# Reading a nanobody interface on a head-tail adaptor protein

Our target is a head-tail adaptor protein from Streptomycetaceae: MALFNDQIEIHRAPLVTDDYGKHRDWDNATVVWSGRGAGVPYRRTEKPDEATRETSVRRATCYLPGDVAVDSADRILFQGRAWSPEGDAWKWKLGSRQYTMLNVRTVTK

Our binder is a nanobody, which starts as: QVQLVESGGGMVQPGGSLRLSCAASGFTFSKHVMHWVRRAPGKGPEWVSTILVSPSSTWYADSVKGRFTISRDNAKNTLYLQMNSLKPEDTALYYCAKGRTHFEFEIEKFPYWGQGTQVTVSS

The two are predicted to dock like this:
Amino acid sequence: MALFNDQIEIHRAPLVTDDYGKHRDWDNATVVWSGRGAGVPYRRTEKPDEATRETSVRRATCYLPGDVAVDSADRILFQGRAWSPEGDAWKWKLGSRQYTMLNVRTVTK
Amino acid sequence: QVQLVESGGGMVQPGGSLRLSCAASGFTFSKHVMHWVRRAPGKGPEWVSTILVSPSSTWYADSVKGRFTISRDNAKNTLYLQMNSLKPEDTALYYCAKGRTHFEFEIEKFPYWGQGTQVTVSS
């Protein structure tokens, strides 16, 4: 399938509580979804100062086949990078096929 | 704690093949994304390949795609790199490496590296 050429994994870390509050335990993360999908990069470069600041941060729309549950704290791995959700995922149907789509940005600092 | 030990390097002629191994210990190998990185003489580190947690999920640098195959044996805690059709520009010290987390892909910030195994491709 030419459109879905990216190998994608979604990882989820359990939420743990310690003396300093809640955090994600990435040592114990699990793969909650894996398969082929599409990461389609996009840019917000009509503002030159934004483009200058954004050279180390990338954005994409991630297309996943089916009804995929994505948590806002999940990490999505594709195209040599780790990505985090930016906003809520949405579902879309075309005929009998369903897709999950979400905007993502690279995990920074 | 985390230990990574590479082996399988050597000298080969152009067009030859080698298989590198990386013995891993000190962490749950099957739950971690693993990488091969190489350093040619006088150059900085260059990412070569990544294998994800799910079976068959692999990524390759364009320069090695089609020639190298990364694989893992989770029962033996071992990472492999099969290198075919070797070229002089593949000459480098090859490391297996691991980020602190599953989602760290900036190779210059990886805290866990092996000692490296030398691959030399020359006539």

The site lies mostly on the target's strands. In the binder's CDR2 loop, Leu52, Val53, Ser54 and Ser57 gather around target Glu9, while Trp59 rests near target Leu77. In CDR3, His102, Phe103 and Phe105 cover a patch that includes target His11, Trp26 and Ala82. Numbering is sequential along each chain and follows no antibody scheme.

All structures and binding effects here are computed predictions, not measurements. Each design mutates the current lead, the best binder so far.

## 1. Leu52Arg

Binder Leu52 lies against target Glu9. Might the Leu52Arg design be expected to bind more poorly?

Yes, poorer binding is expected, and the starting design stays. An arginine near a glutamate suggests a salt bridge, but no reliable pose emerges. Perhaps the long, charged side chain does not fit here.

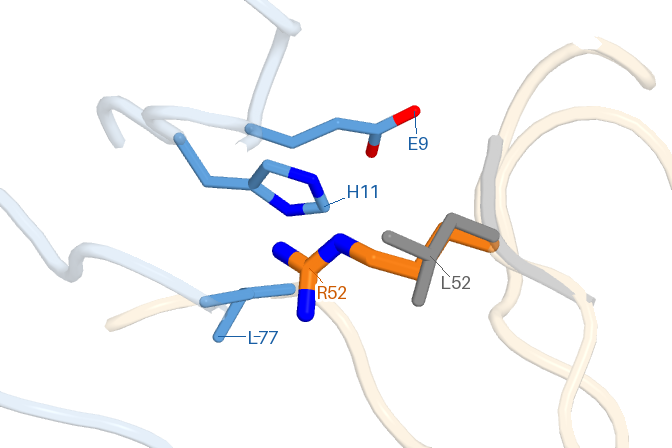
Leu52Arg is laid onto the earlier pose, with the old side chain gray, the new one orange, and target Glu9, His11 and Leu77 blue. Here and below, any dashes link polar atoms that lie close in one sampled model; the discussion ignores those that don't recur across predictions.

## 2. His102Lys

Binder His102 touches target His11 and hydrogen-bonds to it. Does His102Lys show enhanced predicted affinity over the current lead?

Yes, greatly enhanced, and this design becomes the lead. Lysine keeps those contacts and adds a hydrogen bond to the backbone of target Ala29. Binder Leu52 and Phe103 also gain contact with target Leu77, and Phe103 with target His11. The flexible chain probably reaches farther while letting its neighbors settle.

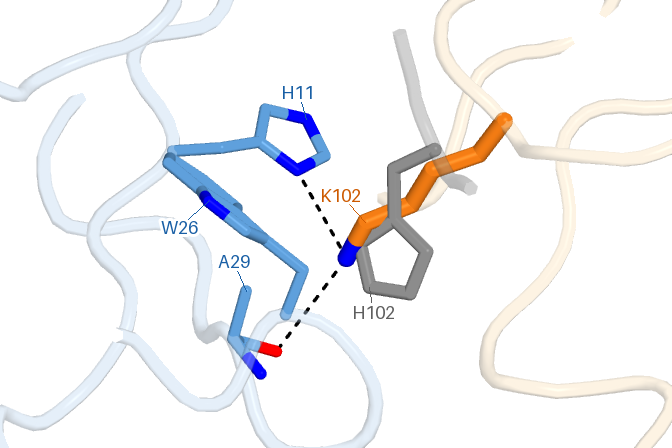
His102Lys is shown with target His11, Trp26 and Ala29.

## 3. Trp59Arg

Binder Trp59 covers target Leu77, Phe78 and Gly80 and now hydrogen-bonds to the backbone of target Gln7. How does Trp59Arg look for binding?

Very poor: predicted binding deteriorates sharply, so tryptophan stays. The design cannot be placed with confidence. Arginine can donate hydrogen bonds, but it is probably a poor substitute for a broad ring on this largely nonpolar patch.

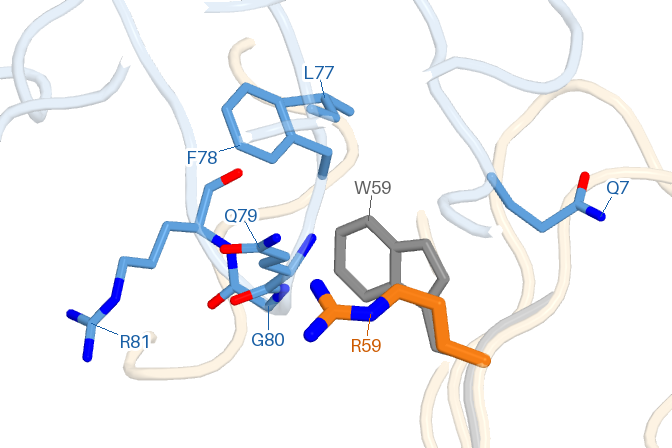
Trp59Arg is overlaid on the earlier pose beside target Gln7, Leu77, Phe78 and Gly80.

## 4. Ser54Val

Binder Ser54 sits against target Glu9, hydrogen-bonding to it through both backbone and side chain. Can Ser54Val be regarded as beneficial for engaging the target?

Yes, it is predicted to be beneficial, and it joins Lys102 in the lead. Valine gives up the hydroxyl's bond, keeps the backbone's, and touches target Glu9, Val31 and Ser34. The wider packing seems to outweigh the lost polar contact.

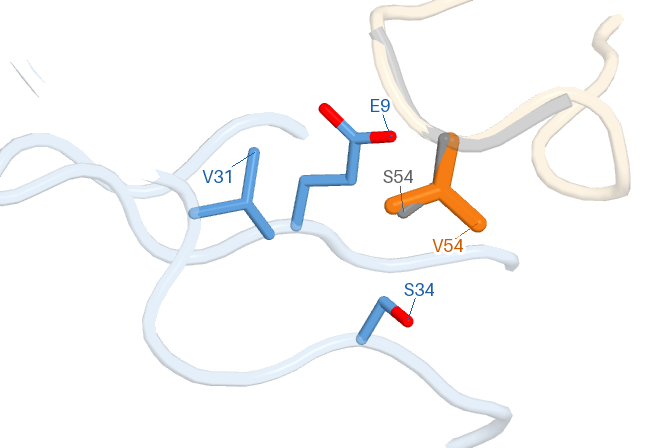
Ser54Val appears beside target Glu9, Val31 and Ser34.

## 5. Val53Tyr

Binder Val53 makes a backbone hydrogen bond to target Glu9 and nestles against target His11 and Val31. Should we expect Val53Tyr to weaken binding?

Yes, much weaker binding is expected, and valine stays. The modelled complex is too uncertain to supply contacts. A large ring may crowd a space that suits valine and pull the backbone away from Glu9.

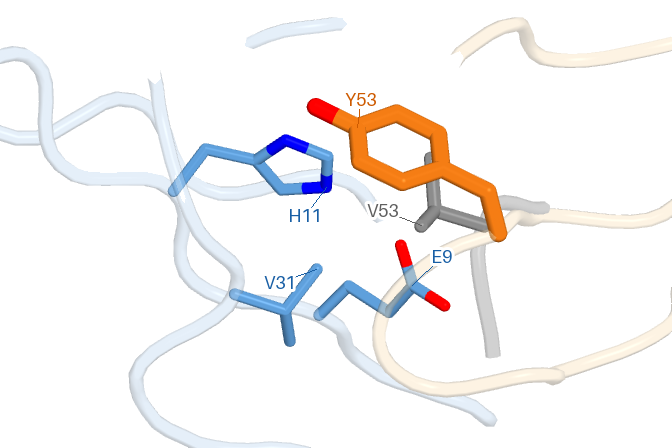
Val53Tyr is laid onto the earlier pose near target Glu9, His11 and Val31.

## 6. Leu52Pro

In the current lead, binder Leu52 contacts target Glu9 and Leu77. Does Leu52Pro enhance affinity?

No, computed affinity is greatly diminished, and the lead stands. No dependable pose results. Proline has less reach than leucine and restricts the backbone, so it may both lose the packing and distort the loop around Glu9.

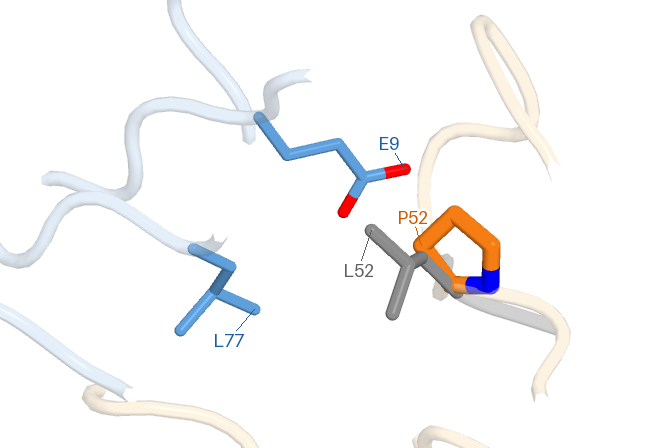
Leu52Pro is superimposed on the earlier pose with target Glu9 and Leu77.

## 7. Trp59Tyr

Binder Trp59 still bonds to the target's Gln7 backbone and lies across its Leu77, Phe78 and Gly80. What is the outlook for Trp59Tyr?

Poor: modelled binding falls steeply, and we keep tryptophan. The binder's placement becomes uncertain. An aromatic ring alone appears insufficient, perhaps because tyrosine cannot cover the patch while putting a donor where the indole nitrogen sits.

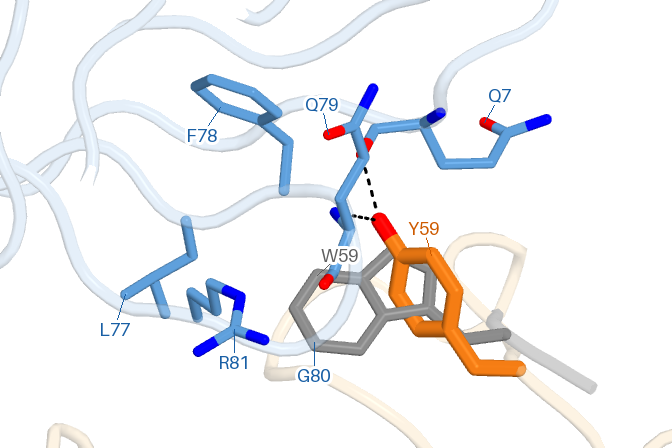
Trp59Tyr is shown with target Gln7 and the stretch from Leu77 to Arg81.

## 8. Lys102Phe

Binder Lys102 at this point rests against target His11 and hydrogen-bonds to it. Can we count Lys102Phe as beneficial?

No, it is predicted to be strongly detrimental, so lysine remains. Phenylalanine touches target His11 and Trp26 but offers no side-chain hydrogen bond. Since histidine also trails lysine, the position seems to prefer a flexible, positively charged chain to a ring.

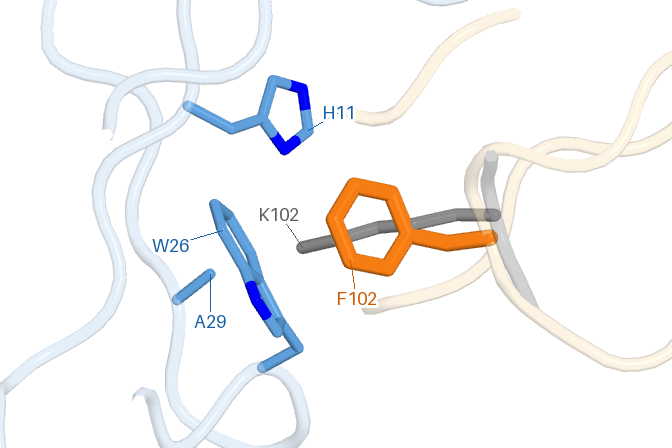
Lys102Phe appears with target His11, Trp26 and Ala29.

## 9. Leu52Tyr

Consider binder Leu52, set against target Glu9 and Leu77. Might the Leu52Tyr design bind less well than the current lead?

Yes, it is expected to bind far less well and is set aside. Without a trustworthy pose we can only infer the cause: a rigid, bulky ring may not fit where leucine's branched tip does.

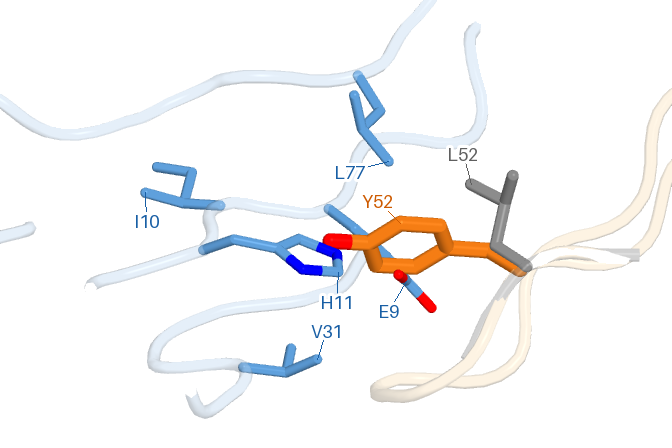
Leu52Tyr is overlaid on the earlier pose among target Glu9, Ile10, His11, Val31 and Leu77.

## 10. Lys31Met

Over in CDR1, binder Lys31 only grazes target Asp27 and Asn28. Does Lys31Met raise affinity above that of the current lead?

No, predicted affinity is much lower, and lysine is retained. Methionine lies against Asn28, and the contacts do not explain so large a loss. One possibility is that lysine's charge attracts Asp27 without needing close contact.

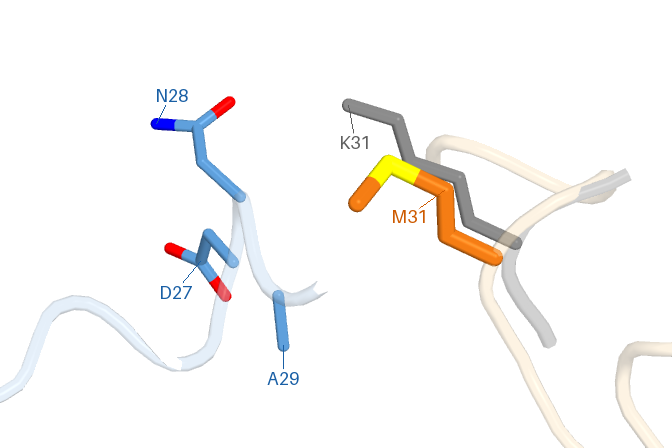
Lys31Met is shown beside target Asp27, Asn28 and Ala29.

## 11. Ser57His

Binder Ser57 touches target Glu9 and now hydrogen-bonds to it. How does binding fare with Ser57His?

Badly: computed binding deteriorates greatly, leaving the lead unchanged. No convincing bound arrangement is found. A small hydroxyl suits a close approach to a carboxylate, and histidine is probably too large to reproduce that geometry.

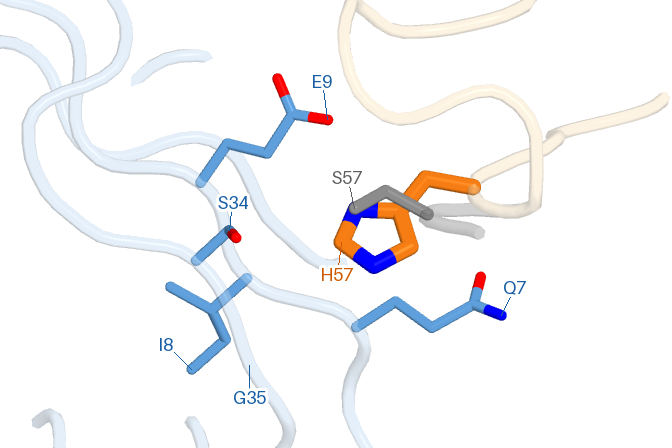
Ser57His appears with target Gln7, Ile8, Glu9, Ser34 and Gly35.

## 12. Leu52Asn

Binder Leu52 meets target Glu9 and Leu77 with a nonpolar side chain. Is Leu52Asn, which brings a polar one of similar size, beneficial?

No, it is highly detrimental in the prediction, and leucine stays. The pose is unresolved, but the comparison suggests that size is not enough. An amide likely pays to shed water and gains little from Leu77.

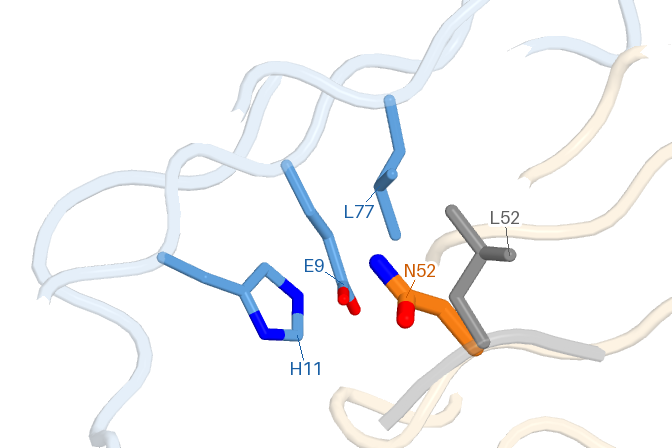
Leu52Asn is laid onto the earlier pose beside target Glu9, His11 and Leu77.

## 13. Leu52Glu

Stay with binder Leu52 and its target neighbors, Glu9 and Leu77. Would you expect poorer binding from Leu52Glu?

Yes, far poorer binding is predicted, and the lead holds. There is no secure pose to inspect. Repulsion from Glu9 may contribute, though arginine also loses here, so the missing leucine packing is the likelier common cause.

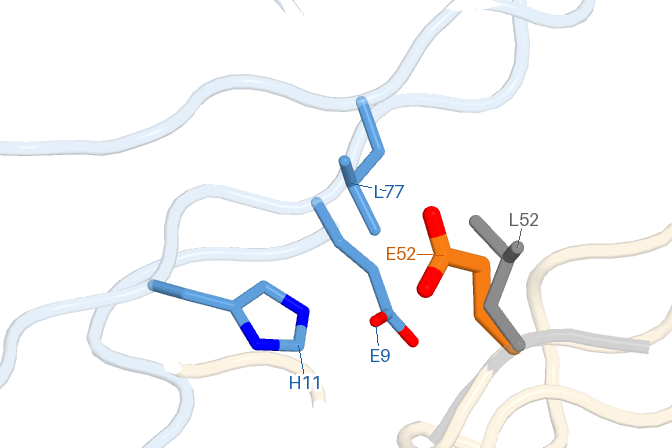
Leu52Glu is superimposed on the earlier pose near target Glu9, His11 and Leu77.

## 14. Phe103Tyr

Binder Phe103 sits among target His11, Trp26, Arg75, Leu77 and Ala82. Does Phe103Tyr show enhanced affinity over the current lead?

Yes, predicted affinity is enhanced, and the mutation is carried forward with Val54 and Lys102. Tyrosine preserves the ring's packing and adds a hydrogen bond to target His11. Meanwhile, binder Val53 loses touch with His11, and binder Lys102 loses its hydrogen bond to it. The trade appears worthwhile, perhaps because a well-packed ring holds its hydroxyl steady.

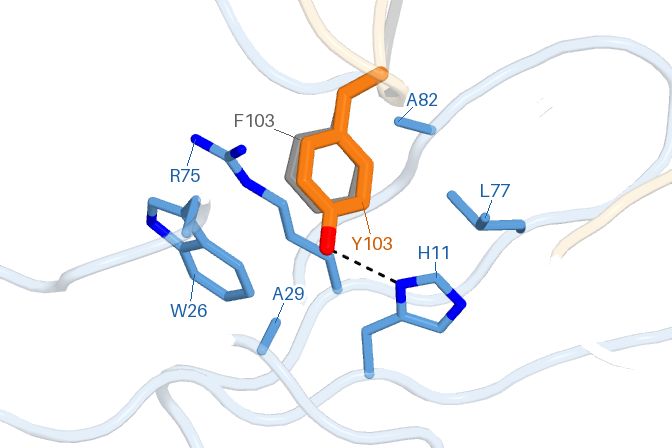
Phe103Tyr is shown among target His11, Trp26, Ala29, Arg75, Leu77 and Ala82.

## 15. Trp59Tyr

In the new lead, binder Trp59 keeps its bond to the target's Gln7 backbone and its contact with target Leu77, Phe78 and Gly80. How does Trp59Tyr look in this setting?

Poor again: predicted binding drops sharply, and tryptophan remains. The design has no reliable placement. The change in CDR3 apparently does not relieve the need for the indole's shape.

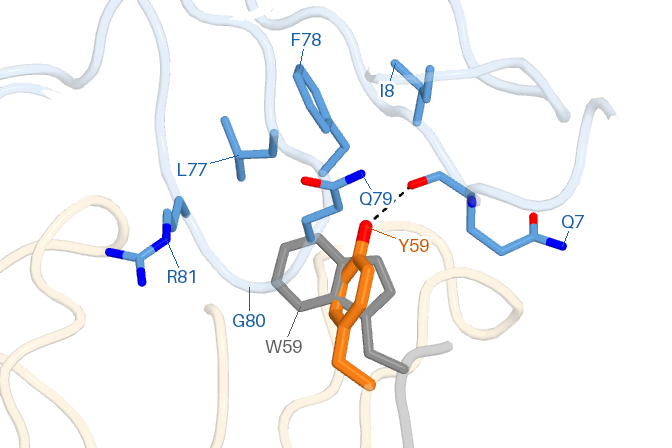
Trp59Tyr appears near target Gln7, Ile8, Leu77, Phe78 and Gly80.

## 16. Leu52Arg

Binder Leu52 touches target Leu77 as well as Glu9, its only partner in the starting design. Can Leu52Arg be regarded as beneficial in the current lead?

No, it is computed to be severely detrimental and is dropped. Again the pose is in doubt. Any attraction to Glu9 seemingly fails to repay the loss of a compact, nonpolar fit.

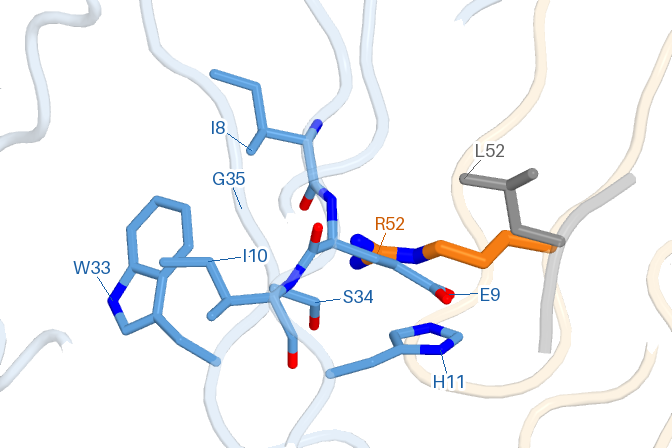
Leu52Arg is overlaid on the earlier pose with target Ile8 through His11 and Trp33 through Gly35.

## 17. Val54Gln

Binder Val54 now touches target Glu9 and Val31 and keeps its backbone hydrogen bond to Glu9. Might Val54Gln be expected to bind more poorly?

No, predicted binding is similar, and the lead keeps valine. Glutamine makes the same contacts. Because a polar residue does about as well as a nonpolar one, their likely advantage over serine is having enough side chain to reach Val31.

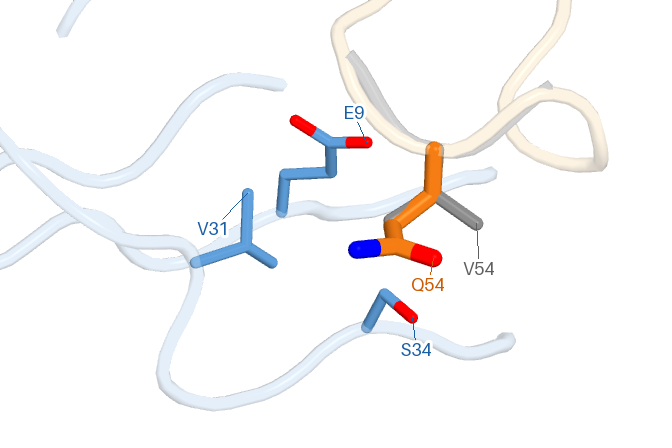
Val54Gln is shown with target Glu9, Val31 and Ser34.

## What this target wants from a binder

The best design of the series is Ser54Val + His102Lys + Phe103Tyr. It has a confidently modelled interface and is predicted to bind far better than the start.

Its sequence is: QVQLVESGGGMVQPGGSLRLSCAASGFTFSKHVMHWVRRAPGKGPEWVSTILVVPSSTWYADSVKGRFTISRDNAKNTLYLQMNSLKPEDTALYYCAKGRTKYEFEIEKFPYWGQGTQVTVSS

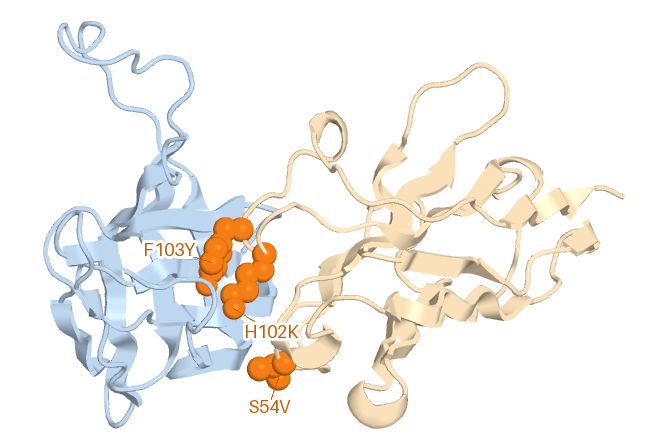
The whole final complex shows the target in pale blue, the binder in pale orange, and the side chains that differ from the start as orange spheres.

In the binder's CDR2, the predictions favor a close fit around target Glu9, with backbone hydrogen bonds from positions 53 and 54 and a small hydroxyl at 57. They favor leucine at 52, reaching target Leu77, and compact valine at 53, while 54 accepts valine or glutamine against target Val31. At 59 they favor tryptophan, which combines broad packing with a bond to the target's Gln7 backbone.

In CDR3, they favor flexible lysine at 102 and tyrosine at 103, whose ring packs widely while its hydroxyl bonds to target His11. Binder Phe105 covers target Leu77, Gly80, Arg81 and Ala82, although no design tests it. In CDR1, they favor keeping Lys31, which hydrogen-bonds to target Asn28 in the final model.

The predictions argue against charged, polar, aromatic or proline replacements at binder position 52, bulky rings at 53, 57 and 102, arginine or tyrosine at 59, and methionine at 31. On this surface, they suggest checking that a side chain fits before counting on its charge or hydrogen bonds.